The target was a EutP/PduV family microcompartment system protein from Vibrio parahaemolyticus, possibly just one domain of it. The binder was a 112-residue nanobody, numbered here sequentially along the chain rather than by an antibody scheme.

Target sequence: NMKKILIIGNSGSGKSWLSKQLSRKLQLQEVNLDSIVWEPGGYNQKRSTGAIENEIASIKSQCKWVVEGVFGALAEQLVFSADMLLFLDLEWSECE

Starting nanobody: EVQLVESGGGLVQAGGSLRLSCVASGITISDNVLAWYRQPPGNERDWVATIIDGRTFYADSVKGRFTVSRDNAKNTLYLQMNSLEPEDTATYYCWDITNSIWGQGTLVTVSS

Backbone model:
């Protein structure tokens, strides 16, 4: 019930790796925000506003998930639904 | 039986420090996703910090003041709290997210 995790970071920040770790450790379905915005086959065709809204509503209706993406309007729609918000720095580095 | 037991809470003046401990028994926490939450009086539980392997993440309100760490040999999760303010007053809970197990909580009161 407290397993709705939003990971925010730029490309190369390690967010996809962290999403996979959380998915495996916590048995969560992964969602990449780019997969909601763009039609399959790349970044050339944006989905309709209605299709995007349906996907967001579907995510919000679920009790557990890990969603990763860049900061922006789409991510902001999930902030209040998330149980924790994990920010990864633009220059991600190993901590000691 | 699986248990998480918090300790280290108490009364402290603003600007002070406390170190909370969460000792796990019946499970090994070394590979688990662990978190600290806090419940201020009359409010819901708020996320404070999470540790995943060697990586740590913090709520904005505590970043730079609180440090989460794990001692695998002692099967214990820690929260070092520095520069405490009255707004940090809450019951603090550790949570093993992997096993969905909460501790019983330890009260921290920060006086002005």
């Amino acid at each position: 019930n407290m397993k709705k995790i939003l990971i925010i970071g730029n490309s190369g920040s390690g967010k996809s790796w962290l999403s996979k770790q959380l998915s495996r450790k916590l048995q969560l379905q992964e969602v990449n925000l780019d997969s909601i915005v763009w039609e399959p086959g790349g970044y050339n065709q944006k989905r309709s506003t209605g299709a995007i809204e349906n996907e967001i509503a579907s995510i919000k209706s679920q009790c557990k998930w890990v969603v990763e993406g860049v900061f922006g309007a789409l991510a902001e729609q999930l902030v209040f639904s998330a149980d924790m918000l994990l920010f990864l720095d633009l220059e991600w580095s190993e901590c000691e | 039986e699986v248990q998480l037991v918090e300790s280290g809470g108490g009364l402290v003046q603003a600007g002070g420090s406390l170190r909370l401990s969460c000792v796990a028994s019946g499970i090994t926490i070394s590979d688990n996703v662990l978190a600290w939450y806090r419940q201020p009086p009359g409010n819901e539980r708020d996320w404070v910090a999470t540790i995943i392997d060697g990586r740590t993440f913090y709520a904005d309100s505590v970043k730079g003041r609180f440090t989460v760490s794990r001692d695998n040999a002692k099967n214990t999760l820690y929260l070092q709290m520095n520069s405490l303010e009255p707004e940090d007053t809450a019951t603090y809970y550790c949570w093993d997210i992997t096993n969905s197990i909460w501790g019983q909580g330890t009260l921290v009161t920060v006086s002005s």

The site on the target comprised a helical stretch (W17, L18, Q21, L22, K25, L26), a strand (M84 to L88) and loop residues M2, K3, S13 and D83. All structures and effects on binding were computed by a structure prediction model, not measured. Each round's mutations were made on the template, meaning the best design so far. This was initially the starting nanobody, which the model could not place on the target with confidence.

## Round 1: D53→F

Binder D53, in CDR2, had no known contacts because the template's placement was uncertain. If it was changed to phenylalanine, the model predicted, the target would find the binder a looser partner. The variant could not be placed either, so no contact explained the loss. The template was kept.

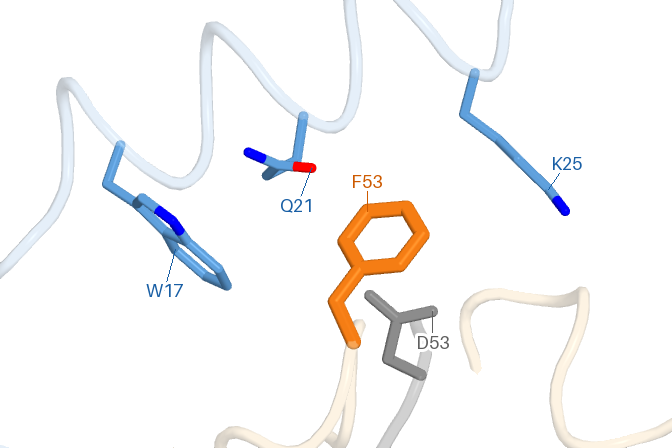
D53→F near target W17, Q21 and K25, with the old side chain gray, the new one orange and target residues blue. Throughout, dashed lines are the polar contacts of just the one model drawn; the text follows the consensus of the predictions, so the two can differ.

## Round 2: I97→V

This mutation removed one carbon from binder I97, a CDR3 residue with no established partners. Predicted binding after I97→V was about the same. The variant did acquire a defined position, with V97 making a backbone hydrogen bond to target K3 and resting against K3, L26 and M84. Valine apparently fitted there, but with no clear gain it was not carried forward.

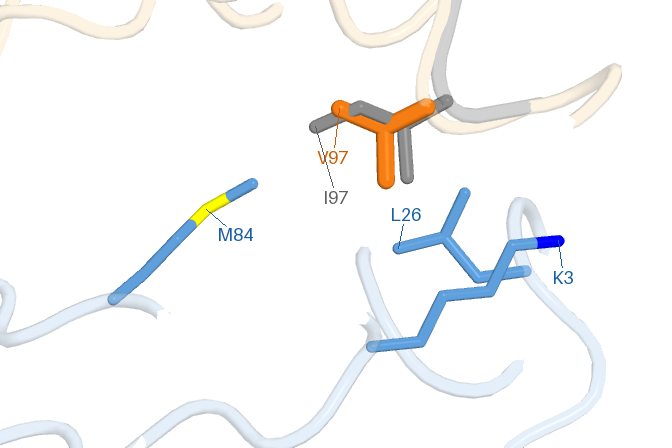
I97→V with target K3, L26 and M84.

## Round 3: T98→D

Binder T98, also in CDR3 and without known contacts, became an aspartate. With T98→D, the modelled hold on the target loosened. No reliable binding geometry emerged to show why the added negative charge fared badly, and the mutation was dropped.

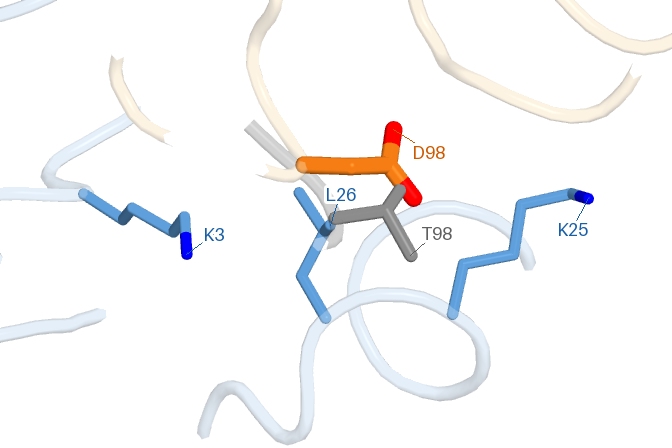
T98→D with target K3, K25 and L26.

## Round 4: F57→I and I97→F

The binder lost an aromatic ring in CDR2 and gained one in CDR3, both at positions with undefined contacts. The variant's predicted affinity came out behind the template's. Its placement remained uncertain and the two effects could not be separated, so neither mutation was kept.

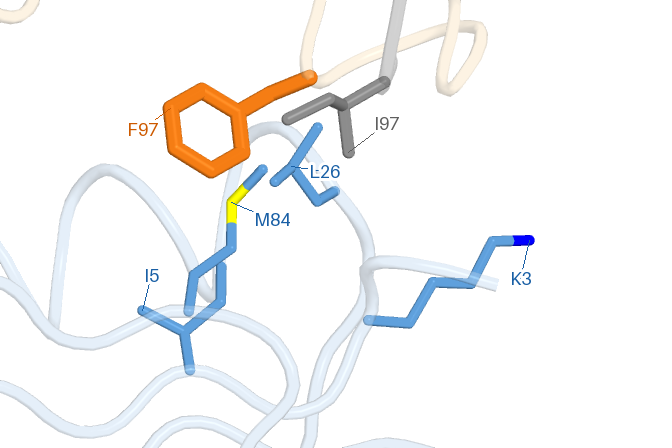
I97→F with target K3, I5, L26 and M84.

## Round 5: I52→L and I97→W

Binder I52 in CDR2 became its isomer leucine, and I97 became the much larger tryptophan. Neither had known partners. With both engineered in, the target was expected to find the binder a looser partner. The model again offered no dependable complex. Bulk at 97 was a suspect, as in round 4, but each time a second mutation was present. The template stayed.

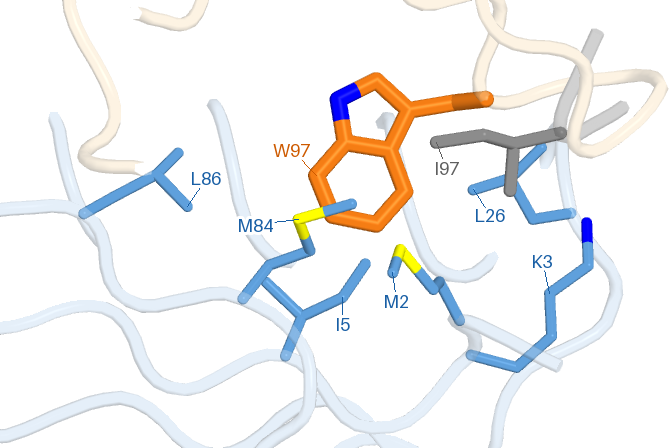
I97→W with target M2, K3, I5, L26, M84 and L86.

## Round 6: D31→K and R55→D

These mutations reversed two binder charges, one in CDR1 and one in CDR2, where contacts were still undetermined. Computed binding afterwards was weaker. The net charge was unchanged, so the location of the charges may have mattered, but there was no trustworthy structure to check. Both were discarded.

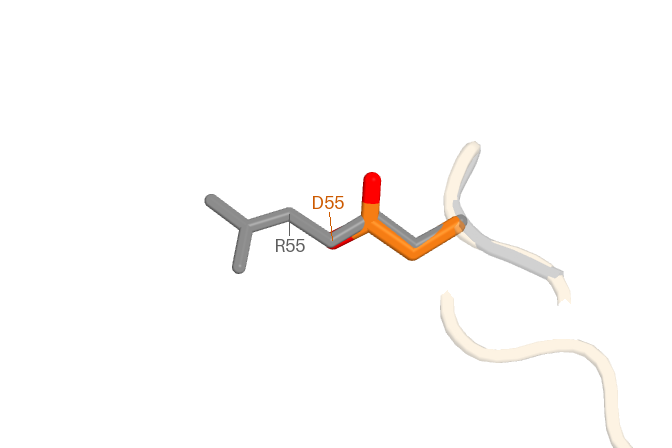
R55→D, with the old binder laid onto the new pose and no target residue close enough to draw.

## Round 7: I97→E

Binder I97, still without assigned contacts, was replaced by glutamate. With I97→E, the predicted hold loosened, and the binder remained unplaced. If this position faced target L26 and M84, as valine had in round 2, a carboxylate would have been costly to bury there, even with K3 nearby. Isoleucine was retained.

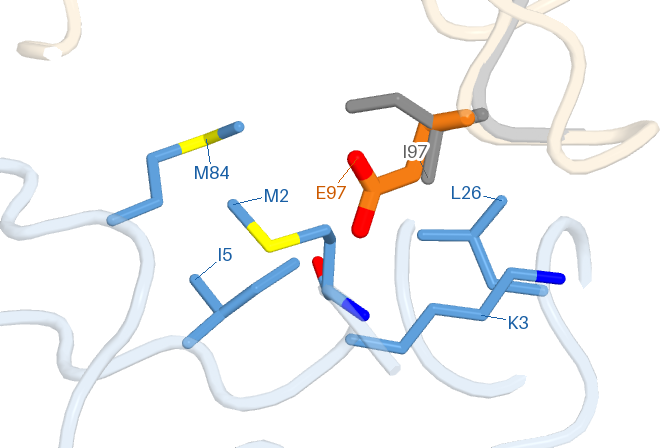
I97→E with target M2, K3, I5, L26 and M84.

## Round 8: S100→D

Binder S100, in CDR3, had no known partner and was changed to aspartate. The predicted affinity of this variant came out ahead of the template's. The nanobody now settled into a defined position, with D100 just grazing target K3. Attraction between the acid and the lysine may have helped orient it, although so light a contact was only a partial explanation. The variant became the template.

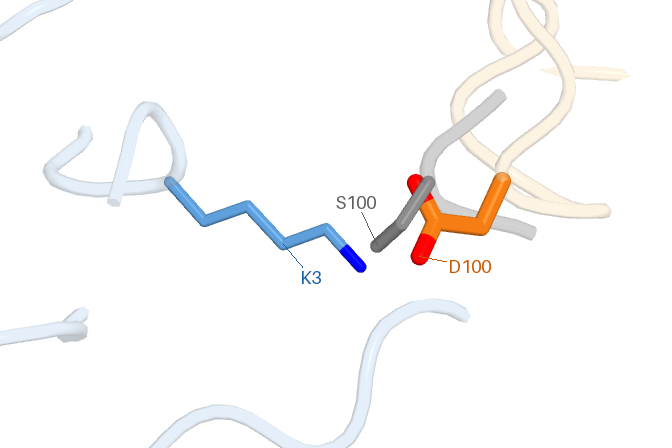
S100→D with target K3.

## Round 9: V33→T and R55→D

Binder V33, in CDR1, lay against target L22 and K25, while R55 only brushed S13 and L88. If both mutations were made, the prediction was that the target would find a much looser partner. The model could no longer place the binder. A hydroxyl beside L22 could have disturbed nonpolar packing, but the charge reversal at 55, shared with round 6, could also have been responsible. Neither was kept.

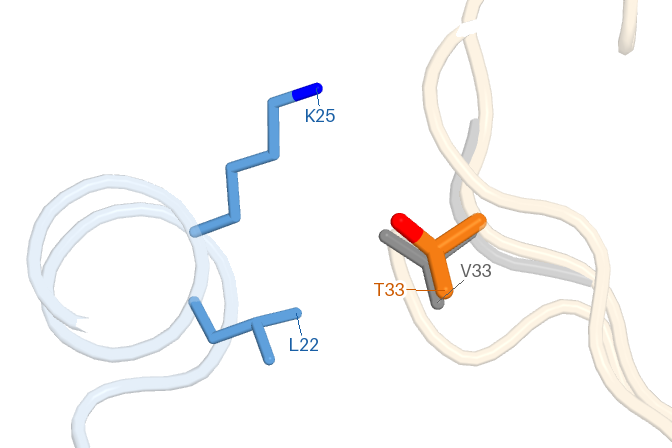
V33→T with target L22 and K25, the variant laid onto the earlier design's pose.

## Round 10: F57→I

The ring of binder F57 rested on L86 and L88 of the target strand. Predicted binding after F57→I, this time made alone, was much weaker, and the defined complex was lost. Isoleucine is also hydrophobic, so the likely problem was shape: a shorter, branched side chain could not cover the leucines as a flat ring did. F57 stayed.

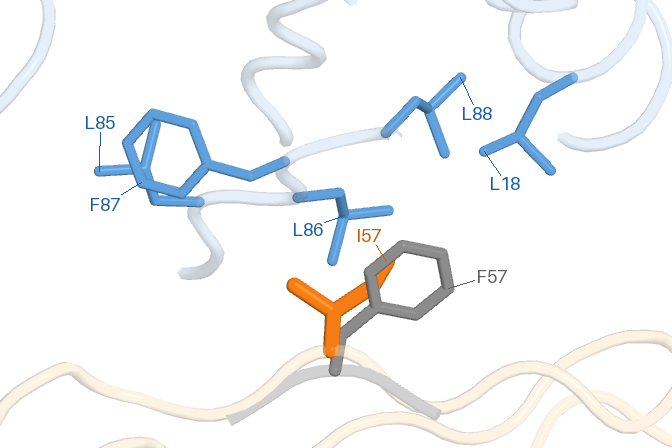
F57→I with target L18, L85, L86, F87 and L88, the variant laid onto the earlier design's pose.

## Round 11: T50→S and D53→F

In binder CDR2, T50 sat against target M84, and D53 made only glancing contact with W17 and K25. With the two mutations, the modelled hold tightened.

S50 kept just a light touch on M84, while F53 spread across W17, L18, Q21, L22 and K25 of the target helix. Binder I52 shifted from target L18 to L86, and binder T98 gained contact with K25. A ring plausibly suited this surface of nonpolar groups and long side chains better than a small acid did. However, D53→F alone had lost ground in round 1, and T50→S was never tried alone, so the gain belonged to the pair on this template. Both were carried forward.

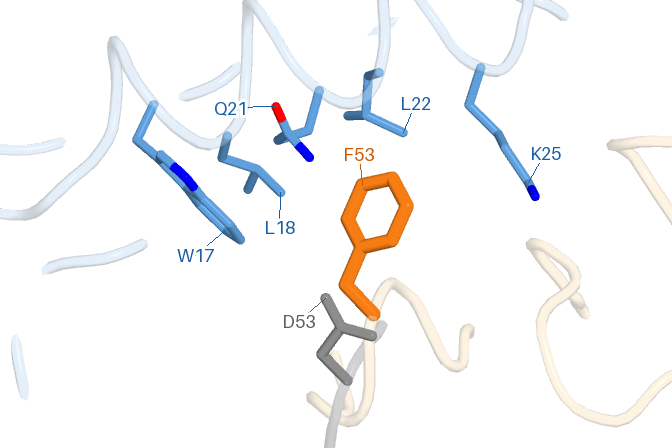
D53→F with target W17, L18, Q21, L22 and K25.

## Round 12: I97→V

Binder I97 now leaned on target K3 and L26, and the mutation from round 2 was tried again. The variant's computed affinity came out ahead of the template's. V97 kept both contacts and added a backbone hydrogen bond to K3, while binder V33 lost its contact with target L22. The smaller side chain probably let the backbone approach more closely, a benefit that may have depended on the mutations adopted since round 2. This variant became the template.

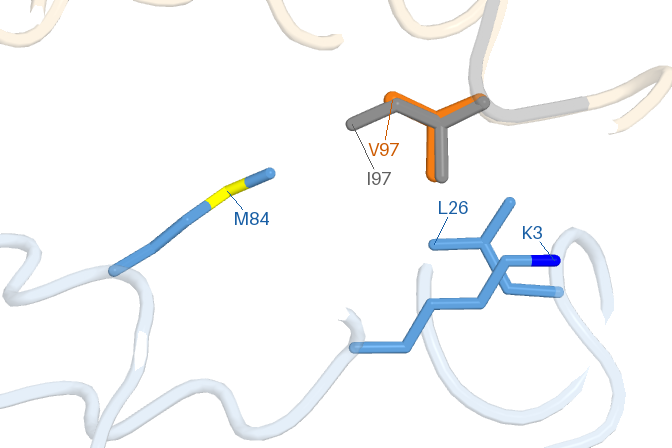
I97→V with target K3, L26 and M84.

## Round 13: I52→N

Binder I52 was nestled against target L22 and L86, between helix and strand. If asparagine was put there, the target was predicted to find a much looser partner. The nanobody moved to a different position, where N52 hydrogen-bonded to target E55 and lay against S58. A polar amide was probably a poor match for the two leucines, and the new bond did not compensate. The template was unchanged.

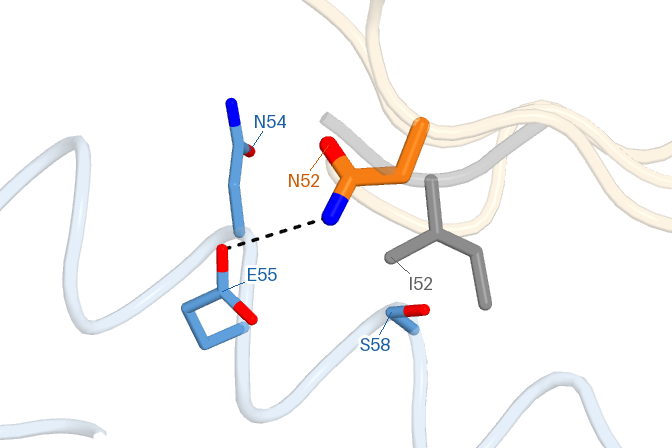
I52→N with target N54, E55 and S58, the old binder laid onto the new pose.

## Round 14: V97→Y

Binder V97 contacted target K3 and L26 and made the backbone hydrogen bond to K3. Modelled binding after V97→Y was far weaker, with no credible placement. Tyrosine was probably too large for a spot where even trimming isoleucine had helped. This agreed with the aromatic variants of rounds 4 and 5, and valine was kept.

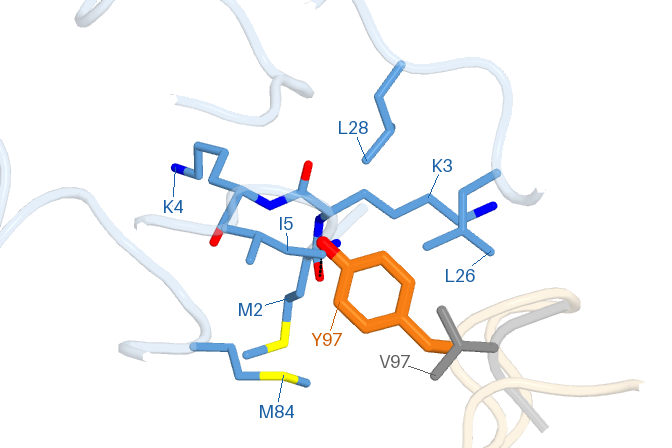
V97→Y with target M2, K3, K4, I5, L26, L28 and M84.

## Round 15: D31→R

Binder D31 made a backbone hydrogen bond to target K25. With D31→R, the predicted hold loosened sharply, and the complex was no longer well defined. Arginine could in principle have kept a backbone bond, so that contact alone did not explain the result. A positive charge near K25 may have been unfavorable, which would also fit the lysine in round 6. The mutation was rejected.

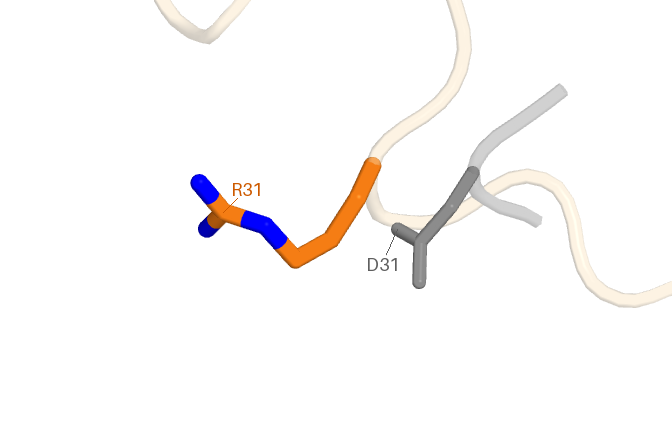
D31→R, with no target residue close enough to draw.

## Round 16: I52→L and D100→K

Binder I52 touched target L22 and L86, and D100 sat at the edge of K3. The expected affinity of the double variant came out far behind the template's, and its position was uncertain. K100 may have repelled K3, or leucine's different branching may have fitted poorly at 52. Since I52→L had only ever appeared in pairs, the cause stayed open. Neither was adopted.

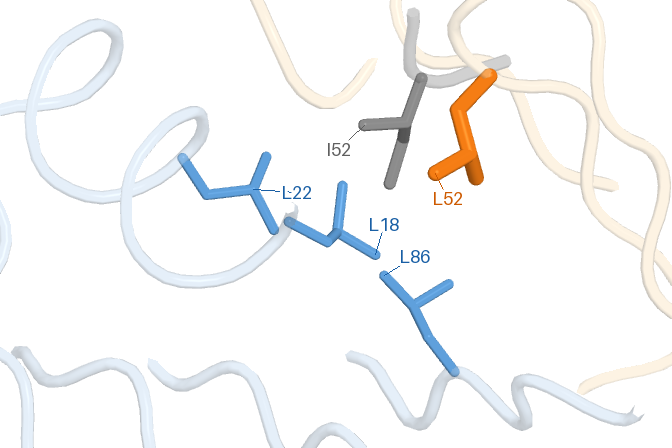
I52→L with target L18, L22 and L86.

## Round 17: F57→I

Binder F57 still covered target L86 and L88 when this mutation was repeated on the current template. With isoleucine engineered in, the target was predicted to find a far looser partner. As in round 10, the model lost its placement of the binder, suggesting that the contacts gained since then could not stand in for this ring. F57 was retained.

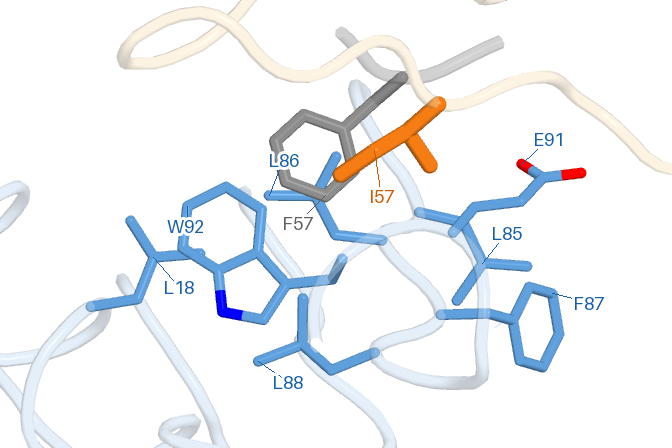
F57→I with target L18, L85, L86, F87, L88, E91 and W92.

## Round 18: F53→R

Binder F53 lay across target W17, L18, Q21, L22 and K25. Computed binding after F53→R was much weaker, and no reliable complex remained. Arginine probably covered the nonpolar surface poorly while bringing a positive charge close to K25. Repulsion could explain why it disrupted the placement when aspartate, in round 8, had not. Phenylalanine stayed.

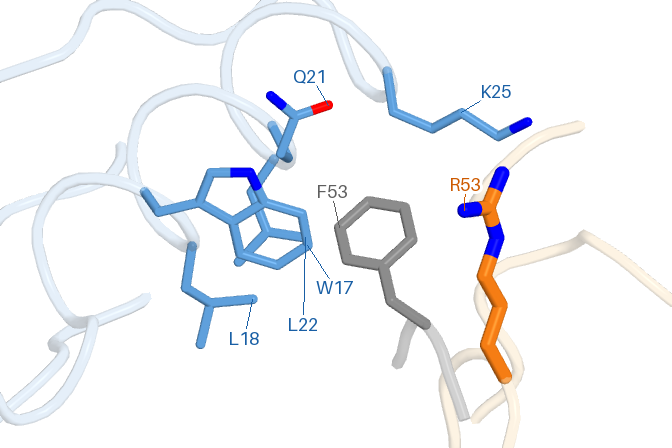
F53→R with target W17, L18, Q21, L22 and K25, the variant laid onto the earlier design's pose.

## Round 19: I52→P

Binder I52, in contact with target L22 and L86, was changed to proline. With I52→P, the predicted hold loosened. P52 only skimmed L22 and no longer reached L86, although binder F57 picked up a contact with target L18. Proline's nonpolar character may have made it less damaging than asparagine, but it seemed too short to bridge the leucines. The mutation was not kept.

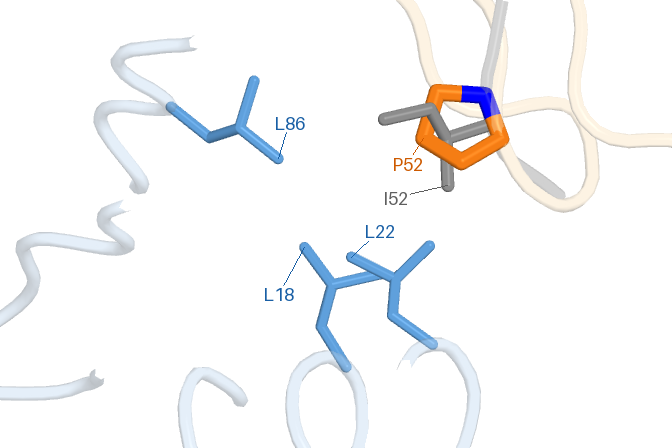
I52→P with target L18, L22 and L86.

## The resulting design

The best design was the template from round 12, carrying T50→S, D53→F, I97→V and S100→D. It was predicted to bind far better than the starting nanobody, with moderate confidence in the modelled interface.

Final sequence: EVQLVESGGGLVQAGGSLRLSCVASGITISDNVLAWYRQPPGNERDWVASIIFGRTFYADSVKGRFTVSRDNAKNTLYLQMNSLEPEDTATYYCWDVTNDIWGQGTLVTVSS

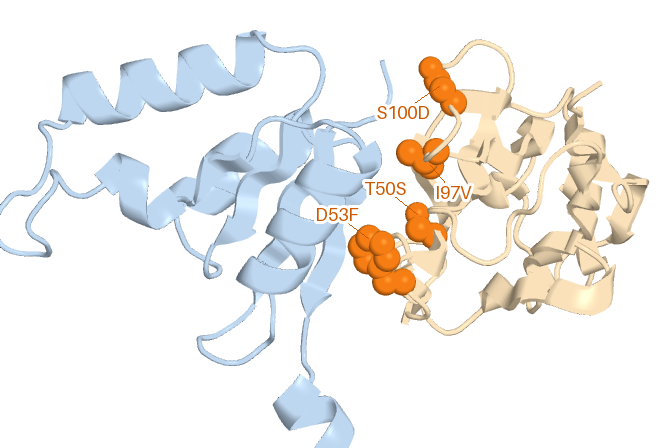
The final complex, with the target pale blue, the binder pale orange and the side chains that differ from the start as orange spheres.

## What the target wanted

The predictions favored well-fitted hydrophobic side chains in the binder's CDR2: phenylalanine at 53 over the target helix from W17 to K25, isoleucine at 52 bridging L22 and L86, and phenylalanine at 57 over L86 and L88. In CDR3 they favored a small, branched valine at 97, against target L26 and with its backbone bonded to K3. Aspartate was preferred near the target's lysines, at binder 31 by K25 and at 100 by K3.

Other modelled contacts were not tested in isolation. Binder V33 met target L26, T98 met K25, and W95 met M2 and K3. In the framework, W47 covered target M84 to L86, Y37 touched M84 and hydrogen-bonded to the backbone of M2, and R45 and W102 also lay against M2.

The predictions argued against arginine at binder 31 or 53, asparagine or proline at 52, isoleucine in place of the ring at 57, and a bulky or acidic residue at 97. Aspartate at 98 was also disfavored, though only on the starting nanobody. That caveat mattered, because I97→V made little predicted difference at first and helped once the rest of the interface had changed.